Phenylalanine was the signature residue of this site, recurring across the exposed β-strands of the target, a cold-shock protein from Hyphomicrobiales. Lysines, arginines and acidic side chains surrounded the aromatic rings. The binder was a 68-residue minibinder with three helices.

Target sequence: MNYAVASEEHDSAKAPGFPMPCGERVAGRIKWYDLVRGYGFVTISGRNVDAMLHGNVVPDSISFDSLLPGVTLDCEVMGTNRGLRVARIHSLDASTAEPEEQRAVSPMFPAMLKFFKWEKGFGFFFDPQGGDDIFIHYETLARCGIDHVLENQTWLIATIKTPKGQHVVNIAQYGP

Starting binder: SEDFYISEWEVFRMVEMVLDYMAESGDKSVDEVSTSTIYNIVSFVFADRGVSEEELERIVEKVKEELQ

The predicted pose of the binder on its target:
Amino acid sequence: MNYAVASEEHDSAKAPGFPMPCGERVAGRIKWYDLVRGYGFVTISGRNVDAMLHGNVVPDSISFDSLLPGVTLDCEVMGTNRGLRVARIHSLDASTAEPEEQRAVSPMFPAMLKFFKWEKGFGFFFDPQGGDDIFIHYETLARCGIDHVLENQTWLIATIKTPKGQHVVNIAQYGP
Amino acid sequence: SEDFYISEWEVFRMVEMVLDYMAESGDKSVDEVSTSTIYNIVSFVFADRGVSEEELERIVEKVKEELQ
């Protein structure tokens, strides 16, 4: 499944104190943000649901590089036909970021699939830089609309790399 | 040894995933498998469950132990 971004204009909800169908002020925690595609997801505290975060709502005072996994947002979210979306960011707390090493989504790069076990839903890519193999889960393939892969086939992938390992967060066809 | 709940079958699932990796990589012993590979498998199985890095590292060691 491709990441289709729902784009809707909504009146922002402002005042707490009565339930409005417009935006709601919440605390969220960044799950990931893709610098190449300009969007990501925020997990809403207390509800265990995700809201899409598009770069268009990030104020100039916040660097896109600071949108790291684990960072806490004070934000407004609103419902759309396609799910929840962040409508506005009031503030960011970087002190809650994942452990001391920054995690950032890579640009898309070509990599060769080592194997994928459909019956178990996981596989690995060779790291073209010669590092440890790069993990991929079936859910990433499904989210990106891919229902067939072959061993030793080359794909464009984007990854998150930490000192503990590297895994695929986005994948697309390589070449024509 | 467990500060949080892990089922026996979750451990077996991760062990099987590491064995599959070893077969595909030509590894004969878990000692040949990088810790980052095992960590990837463990962390993805427990993604979004609020498991600390220290707990994930303990699970990695448990999976390695089962593969001895």

All complexes described here were computer models, and every binding outcome was a prediction drawn from them, not a measurement.

At the start, the binder's first helix laid Met17 and Tyr21 against the target's Phe122, Phe115 and Phe124, while its Asp20 and Glu24 paired with target lysines. The second helix met the target's Phe124 and Phe135, and the third reached its Lys164. Each new design was made from the running best and compared with it.

The first mutation, E57D in the binder's third helix, was predicted to boost binding. Glu57 had formed a salt bridge with the target's Lys164, and Asp57 kept it. Aspartate carries the same charge on a shorter, less flexible side chain, which may have made the pairing cheaper to hold, although the contacts themselves showed no difference. The mutation was carried forward.

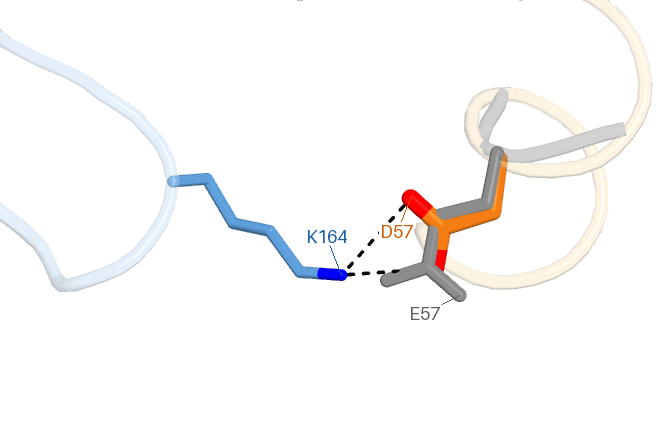
E57D beside the target's Lys164, with the old binder laid onto the new pose, the old side chain in gray, the new one in orange and target residues in blue. These views use one predicted model apiece and draw its polar contacts as dashes; some don't hold up in repeat predictions, and the text doesn't count them.

R49Q, in the loop after the second helix, was also predicted to boost binding. Arg49 had found no lasting partner, whereas Gln49 hydrogen-bonded to the target's Arg82. Removing a positive charge near an arginine plausibly eased the loop's approach. The binder's Phe4 also came to rest against Arg82, and its Asp48 against the target's His54. R49Q joined E57D in the running best.

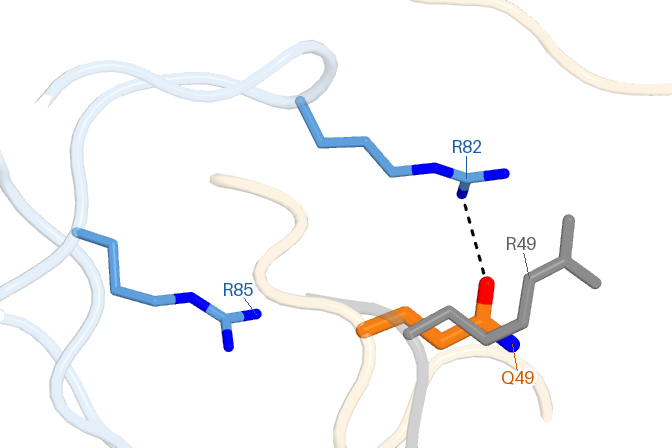
R49Q with the target's Arg82 and Arg85.

With N40F in the second helix, predicted binding diminished sharply. Asn40 had touched the target's Phe135 and hydrogen-bonded to its Arg37 and to the backbone of its Gln166. Phe40 spread over Phe135 and the stretch from Lys164 to His167, but a phenyl ring could make neither bond. The wider contact apparently did not repay that loss, and Asn40 stayed.

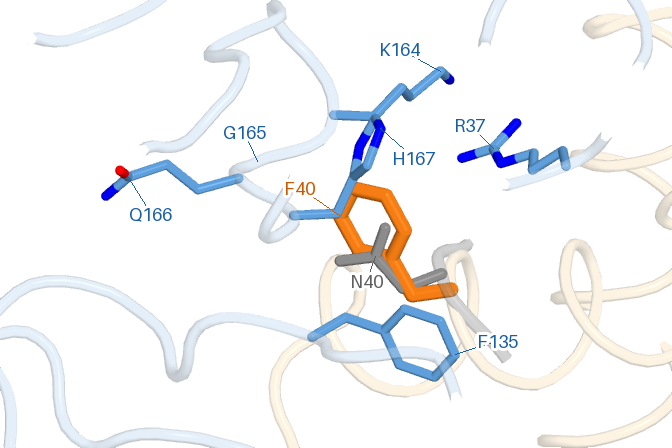
N40F with the target's Arg37, Phe135 and Lys164 through His167.

The next design combined D3S, near the N-terminus, with E24Q in the first helix, and was predicted to diminish binding greatly. Asp3 had only grazed the target's Asn81, while Glu24 had lain against the target's Phe115 and Lys117 and formed a salt bridge with the latter. The new complex could not be modelled reliably. Loss of the bridge was the likelier cause, but the pair did not separate the two effects, and neither was kept.

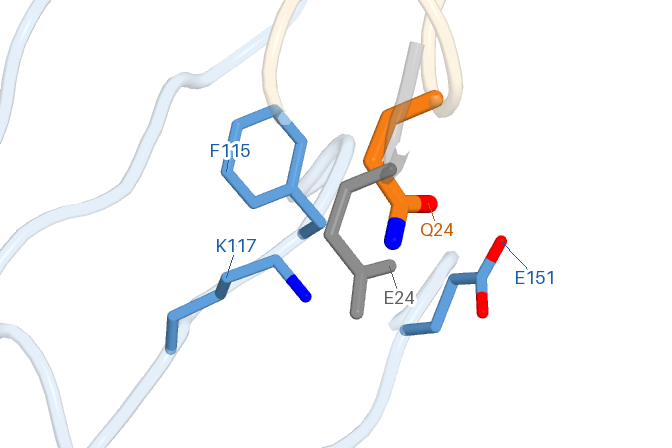
E24Q with the target's Phe115, Lys117 and Glu151.

E24T on its own was predicted to diminish binding by a wide margin. Thr24 still touched the target's Phe115 but, being short and neutral, lost all contact with Lys117. Glu24 had sat close to the like charge of the target's Glu151, yet relief from that repulsion evidently counted for less than the salt bridge. The glutamate remained.

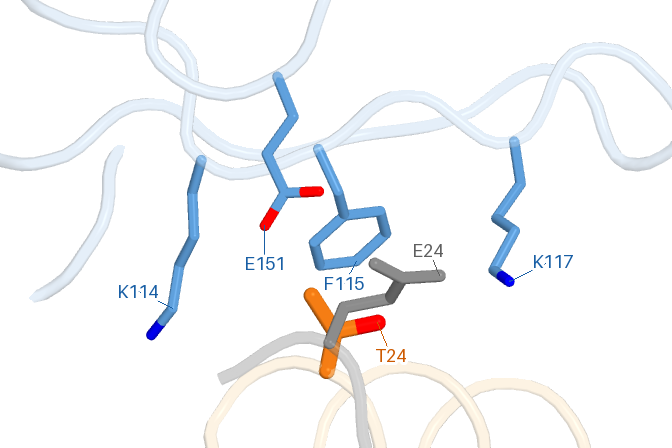
E24T with the target's Lys114, Phe115, Lys117 and Glu151.

Y39F, in the binder's second helix, left predicted binding essentially unchanged. Both rings leaned against the target's Lys164, whose hydrocarbon stem suits an aromatic neighbour. The tyrosine hydroxyl thus seemed to add little, and the running best stood.

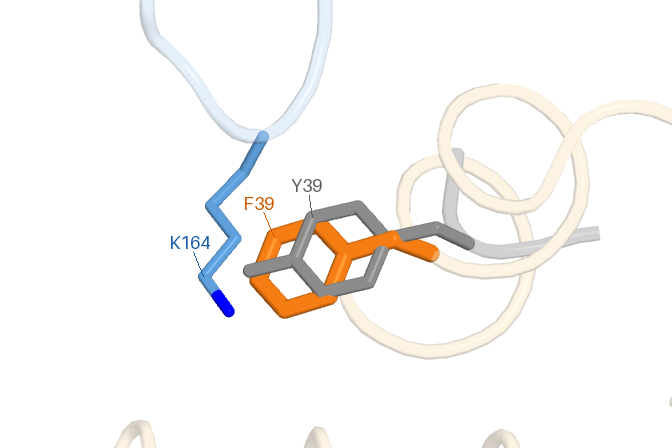
Y39F beside the target's Lys164.

For the loop mutation A47R, the prediction was likewise about level. Ala47 had rested on the target's Tyr39. Arg47 made a backbone hydrogen bond with that residue and a salt bridge with the target's Glu139. However, the binder's Asp48 now lay near the like-charged Glu139 and left His54, and its Glu53 lost a hydrogen bond to the target's Trp32. Gains and losses may have cancelled, and the mutation was not adopted.

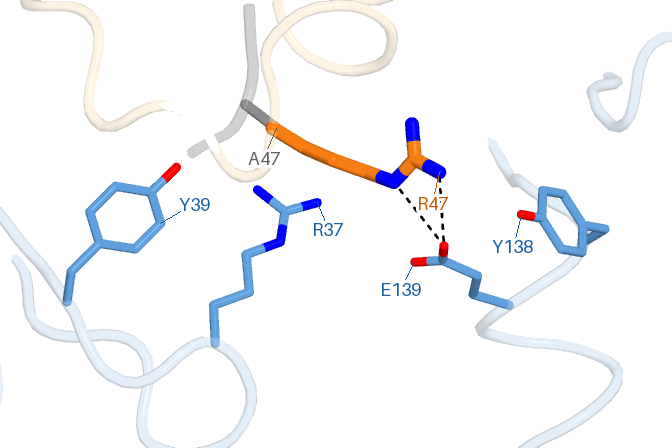
A47R with the target's Arg37, Tyr39, Tyr138 and Glu139.

S52K, just before the third helix, was predicted to diminish binding. Ser52 had brushed the target's Phe41, and Lys52 settled on no partner. The binder's Asp48 again parted from the target's His54, and its Glu53 from Trp32. Since those losses had been tolerated with Arg47, the lysine perhaps failed by offering nothing in exchange. Serine was retained.

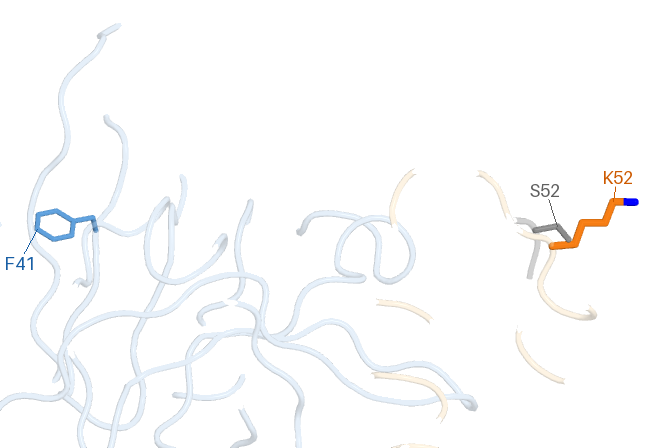
S52K near the target's Phe41.

Together, S34P in the loop before the second helix and T37A within that helix were predicted to boost binding. Ser34 had hardly reached the target's Asp132, whereas Pro34 sat against it, as did the binder's Ser36. Ala37 preserved the threonine's contact with the target's Phe124, and the binder's Ile41 gained one with Phe122. Proline stiffens a loop and alanine favors a helix, so either could have helped seat this segment. Both entered the running best, with the credit undivided.

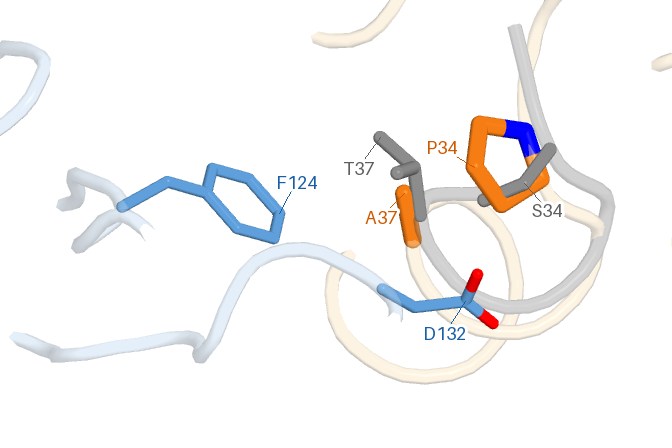
S34P and T37A with the target's Asp132 and Phe124.

Pairing Y21L in the first helix with the loop mutation G50F was predicted to diminish binding severely. Leu21 still met the target's Phe115 and Phe124 but lacked the tyrosine's hydrogen bond to Asp133. Gly50 had skimmed the target's Met52 and Arg82 through Arg85, while Phe50 engaged only Met52. The binder's Ile41 also left the target's Phe122, and its Asp48 lost a hydrogen bond to His54. The missing hydroxyl, a crowded loop or both could have been responsible, and the pair was dropped.

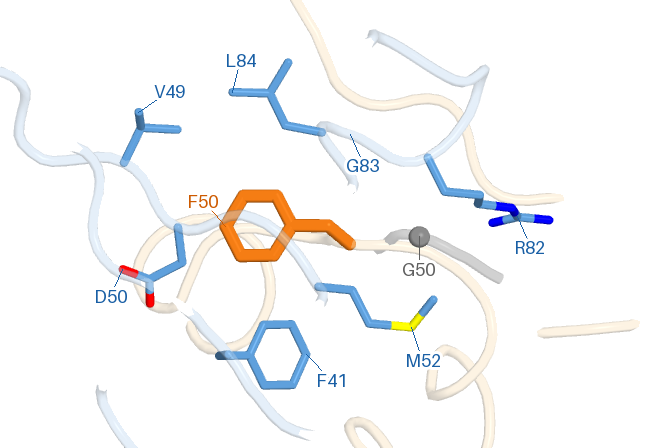
G50F with the target's Phe41, Asp50, Met52, Arg82 and Leu84.

Reversing a charge with E24K was predicted to diminish binding. The binder adopted a different pose, in which Lys24 left the target's Phe115 and Lys117, lay against its Trp32 and formed a salt bridge with its Asp34, close to the like charge of Arg37. Like glutamine and threonine, lysine could not offer Lys117 a negative partner, which probably unsettled the original arrangement. Glu24 was kept.

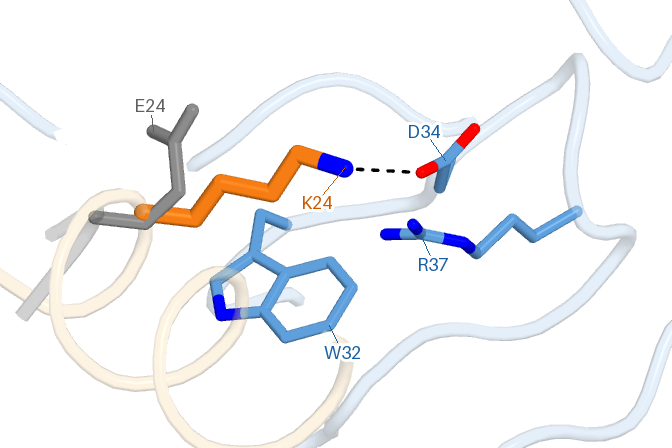
E24K with the target's Trp32, Asp34 and Arg37, the old binder laid onto the new pose.

N40F was then tried on the running best containing Pro34 and Ala37, where it was again predicted to diminish binding, though less steeply. The ring contacted the target's Arg37, Phe135 and Lys164 through His167, and the binder's Phe44 gained contact with Gly121. Once more the hydrogen bond to the target's Gln166 backbone disappeared, a likely cost, and the mutation was set aside.

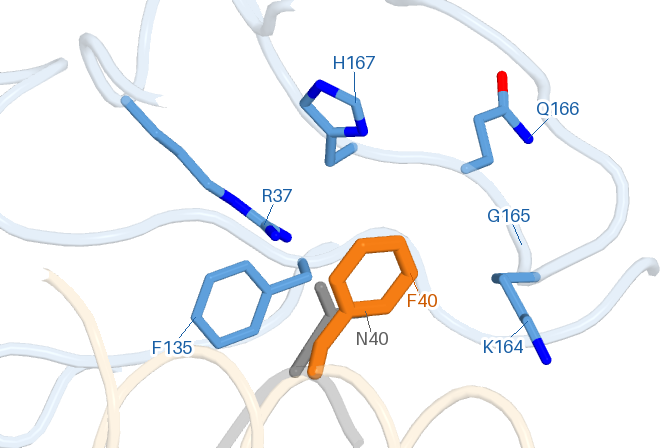
N40F with the target's Arg37, Phe135 and Lys164 through His167.

Repeating Y39F on this background made no appreciable difference to predicted binding. The ring stayed on the target's Lys164, while the binder's Glu53 shifted from the target's Lys31 and Phe41 toward that same lysine. The hydroxyl again appeared dispensable, but removing it earned nothing, so the tyrosine stayed.

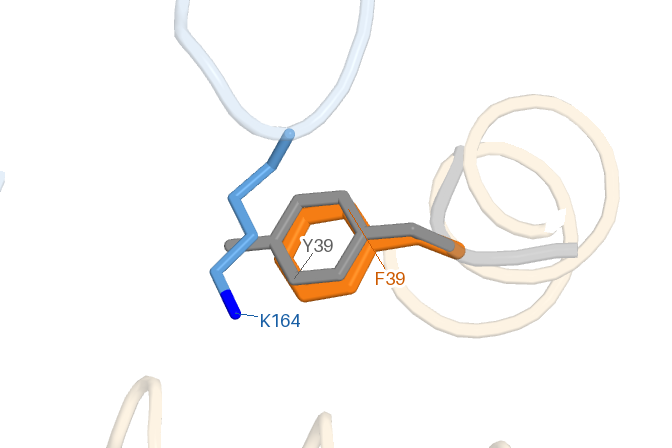
Y39F next to the target's Lys164.

A design carrying both N40F and A47R was predicted to bind about as well as the running best. Phe40 again exchanged the backbone hydrogen bond for contact with the target's Lys164 through His167. Arg47 formed its salt bridge with the target's Glu139, and the binder's Phe44 reached Gly121 and Phe122. Because N40F alone had fared worse on this background, the arginine seemed to offset its cost. The pair brought no net advantage and was not kept.

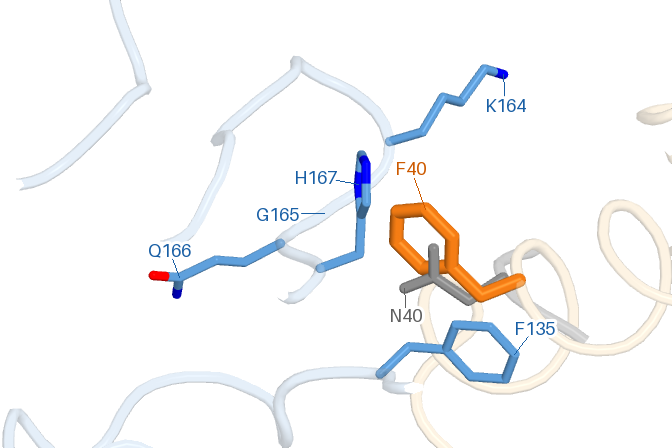
N40F with the target's Phe135 and Lys164 through His167.

Predicted binding held steady with A47M. Methionine preserved the alanine's contact with the target's Tyr39 and extended to His137. The position evidently had room for a long side chain, but this extra surface brought no clear reward, and Ala47 remained.

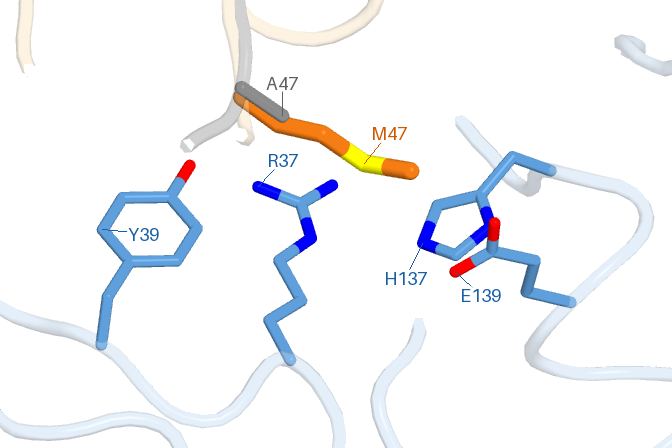
A47M with the target's Arg37, Tyr39, His137 and Glu139.

Combining Y39F with A47R was also predicted to have little effect on binding. Phe39 kept the contact with the target's Lys164, and Arg47 traded the target's Tyr39 for a hydrogen bond to Tyr138 and a salt bridge with Glu139. The binder's Phe44 gained Tyr138, but its Glu53 lost contact with the target's Lys31 and its bond to Trp32. Two individually neutral mutations stayed neutral together, and neither was adopted.

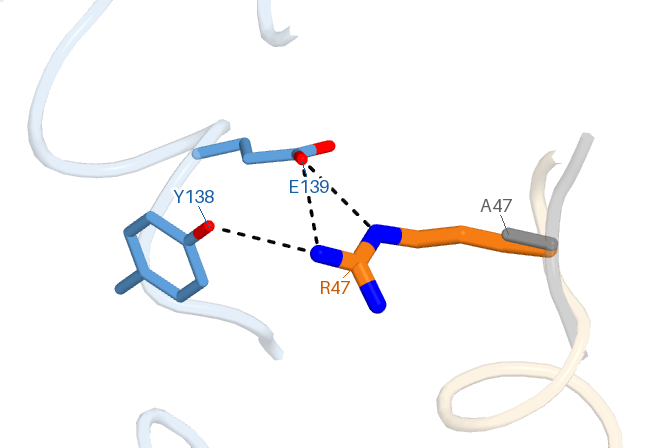
A47R with the target's Tyr138 and Glu139, the old binder laid onto the new pose.

The loop mutation Q49E was predicted neither to boost nor to diminish binding. Glu49 replaced the glutamine's hydrogen bond to the target's Arg82 with a salt bridge, while the binder's Asp48 lost its bond to His54 and its Glu53 left the target's Phe41. Glutamine and glutamate thus served similarly, suggesting that the earlier gain came from removing the arginine or engaging Arg82, with no need for a full negative charge. Gln49 stayed.

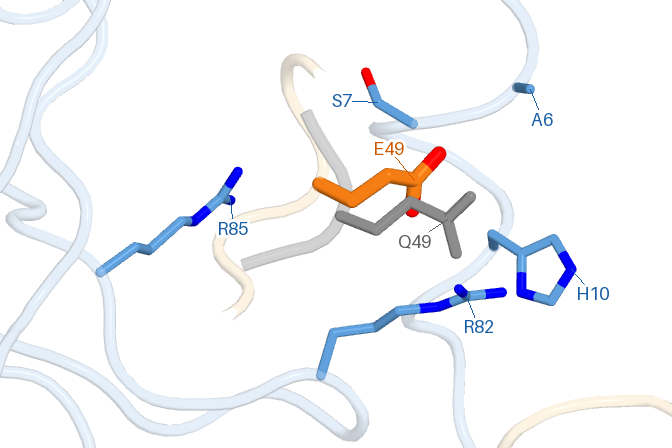
Q49E with the target's Arg82, Arg85, Ala6, Ser7 and His10.

Y21M, in the first helix, was predicted to diminish binding drastically. Tyr21 had spanned the target's Phe115 and Phe124 and hydrogen-bonded to Asp133, and with methionine no dependable arrangement of the complex emerged. Like leucine, methionine is hydrophobic but has neither ring nor hydroxyl. One or both features probably mattered, though these variants could not tell them apart. The tyrosine was retained.

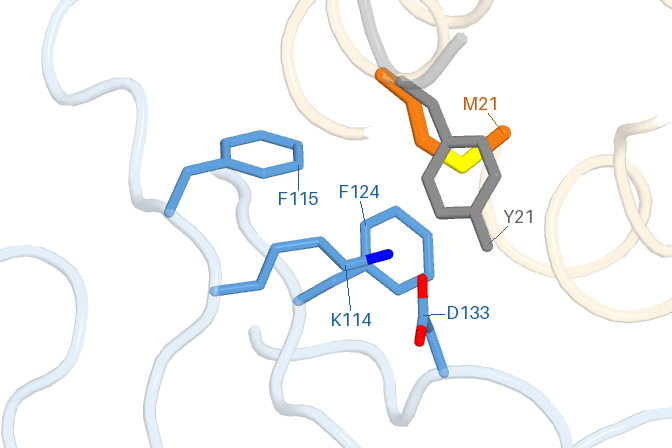
Y21M with the target's Lys114, Phe115, Phe124 and Asp133.

The best design overall carried S34P, T37A, R49Q and E57D. It was predicted to bind far better than the starting binder, and its interface was modelled with confidence.

Final binder: SEDFYISEWEVFRMVEMVLDYMAESGDKSVDEVPTSAIYNIVSFVFADQGVSEEELDRIVEKVKEELQ

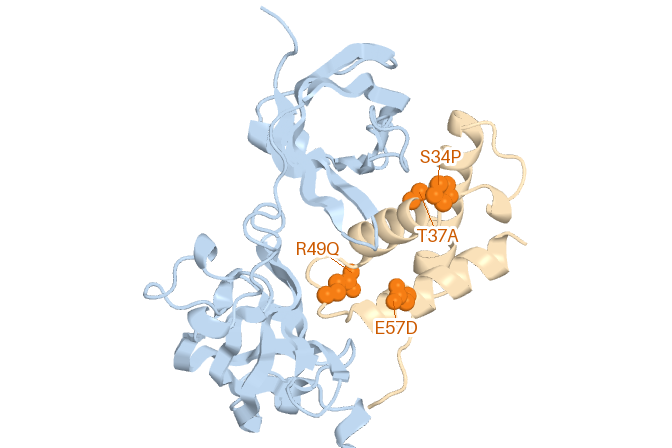
The whole final complex, with the target in pale blue, the binder in pale orange and the side chains that differ from the start as orange spheres.

Taken together, the predictions favored a binder that covered the target's phenylalanines while satisfying the polar groups beside them. The most demanding binder positions were 21, which called for a tyrosine reaching the target's Phe115, Phe124 and Asp133, and 24, which called for a glutamate facing Lys117. Asparagine was preferred at 40, where it could bond to the target's Gln166 backbone. The binder's Met17, Ile41 and Phe44 supplied further hydrophobic cover, and its Asp20 paired with the target's Lys120, although none of these was varied.

Around that core, the models favored Pro34 and Ala37 as a pair, glutamine or glutamate at 49 facing the target's Arg82, and aspartate at 57 facing Lys164. Binder position 39 accepted tyrosine or phenylalanine, and 47 accepted alanine, methionine or arginine. The predictions argued against positive charge at 24, 49 or 52, against neutralizing Glu24, against aliphatic replacements for Tyr21, and against trading the hydrogen bonding of Asn40 for bulk alone.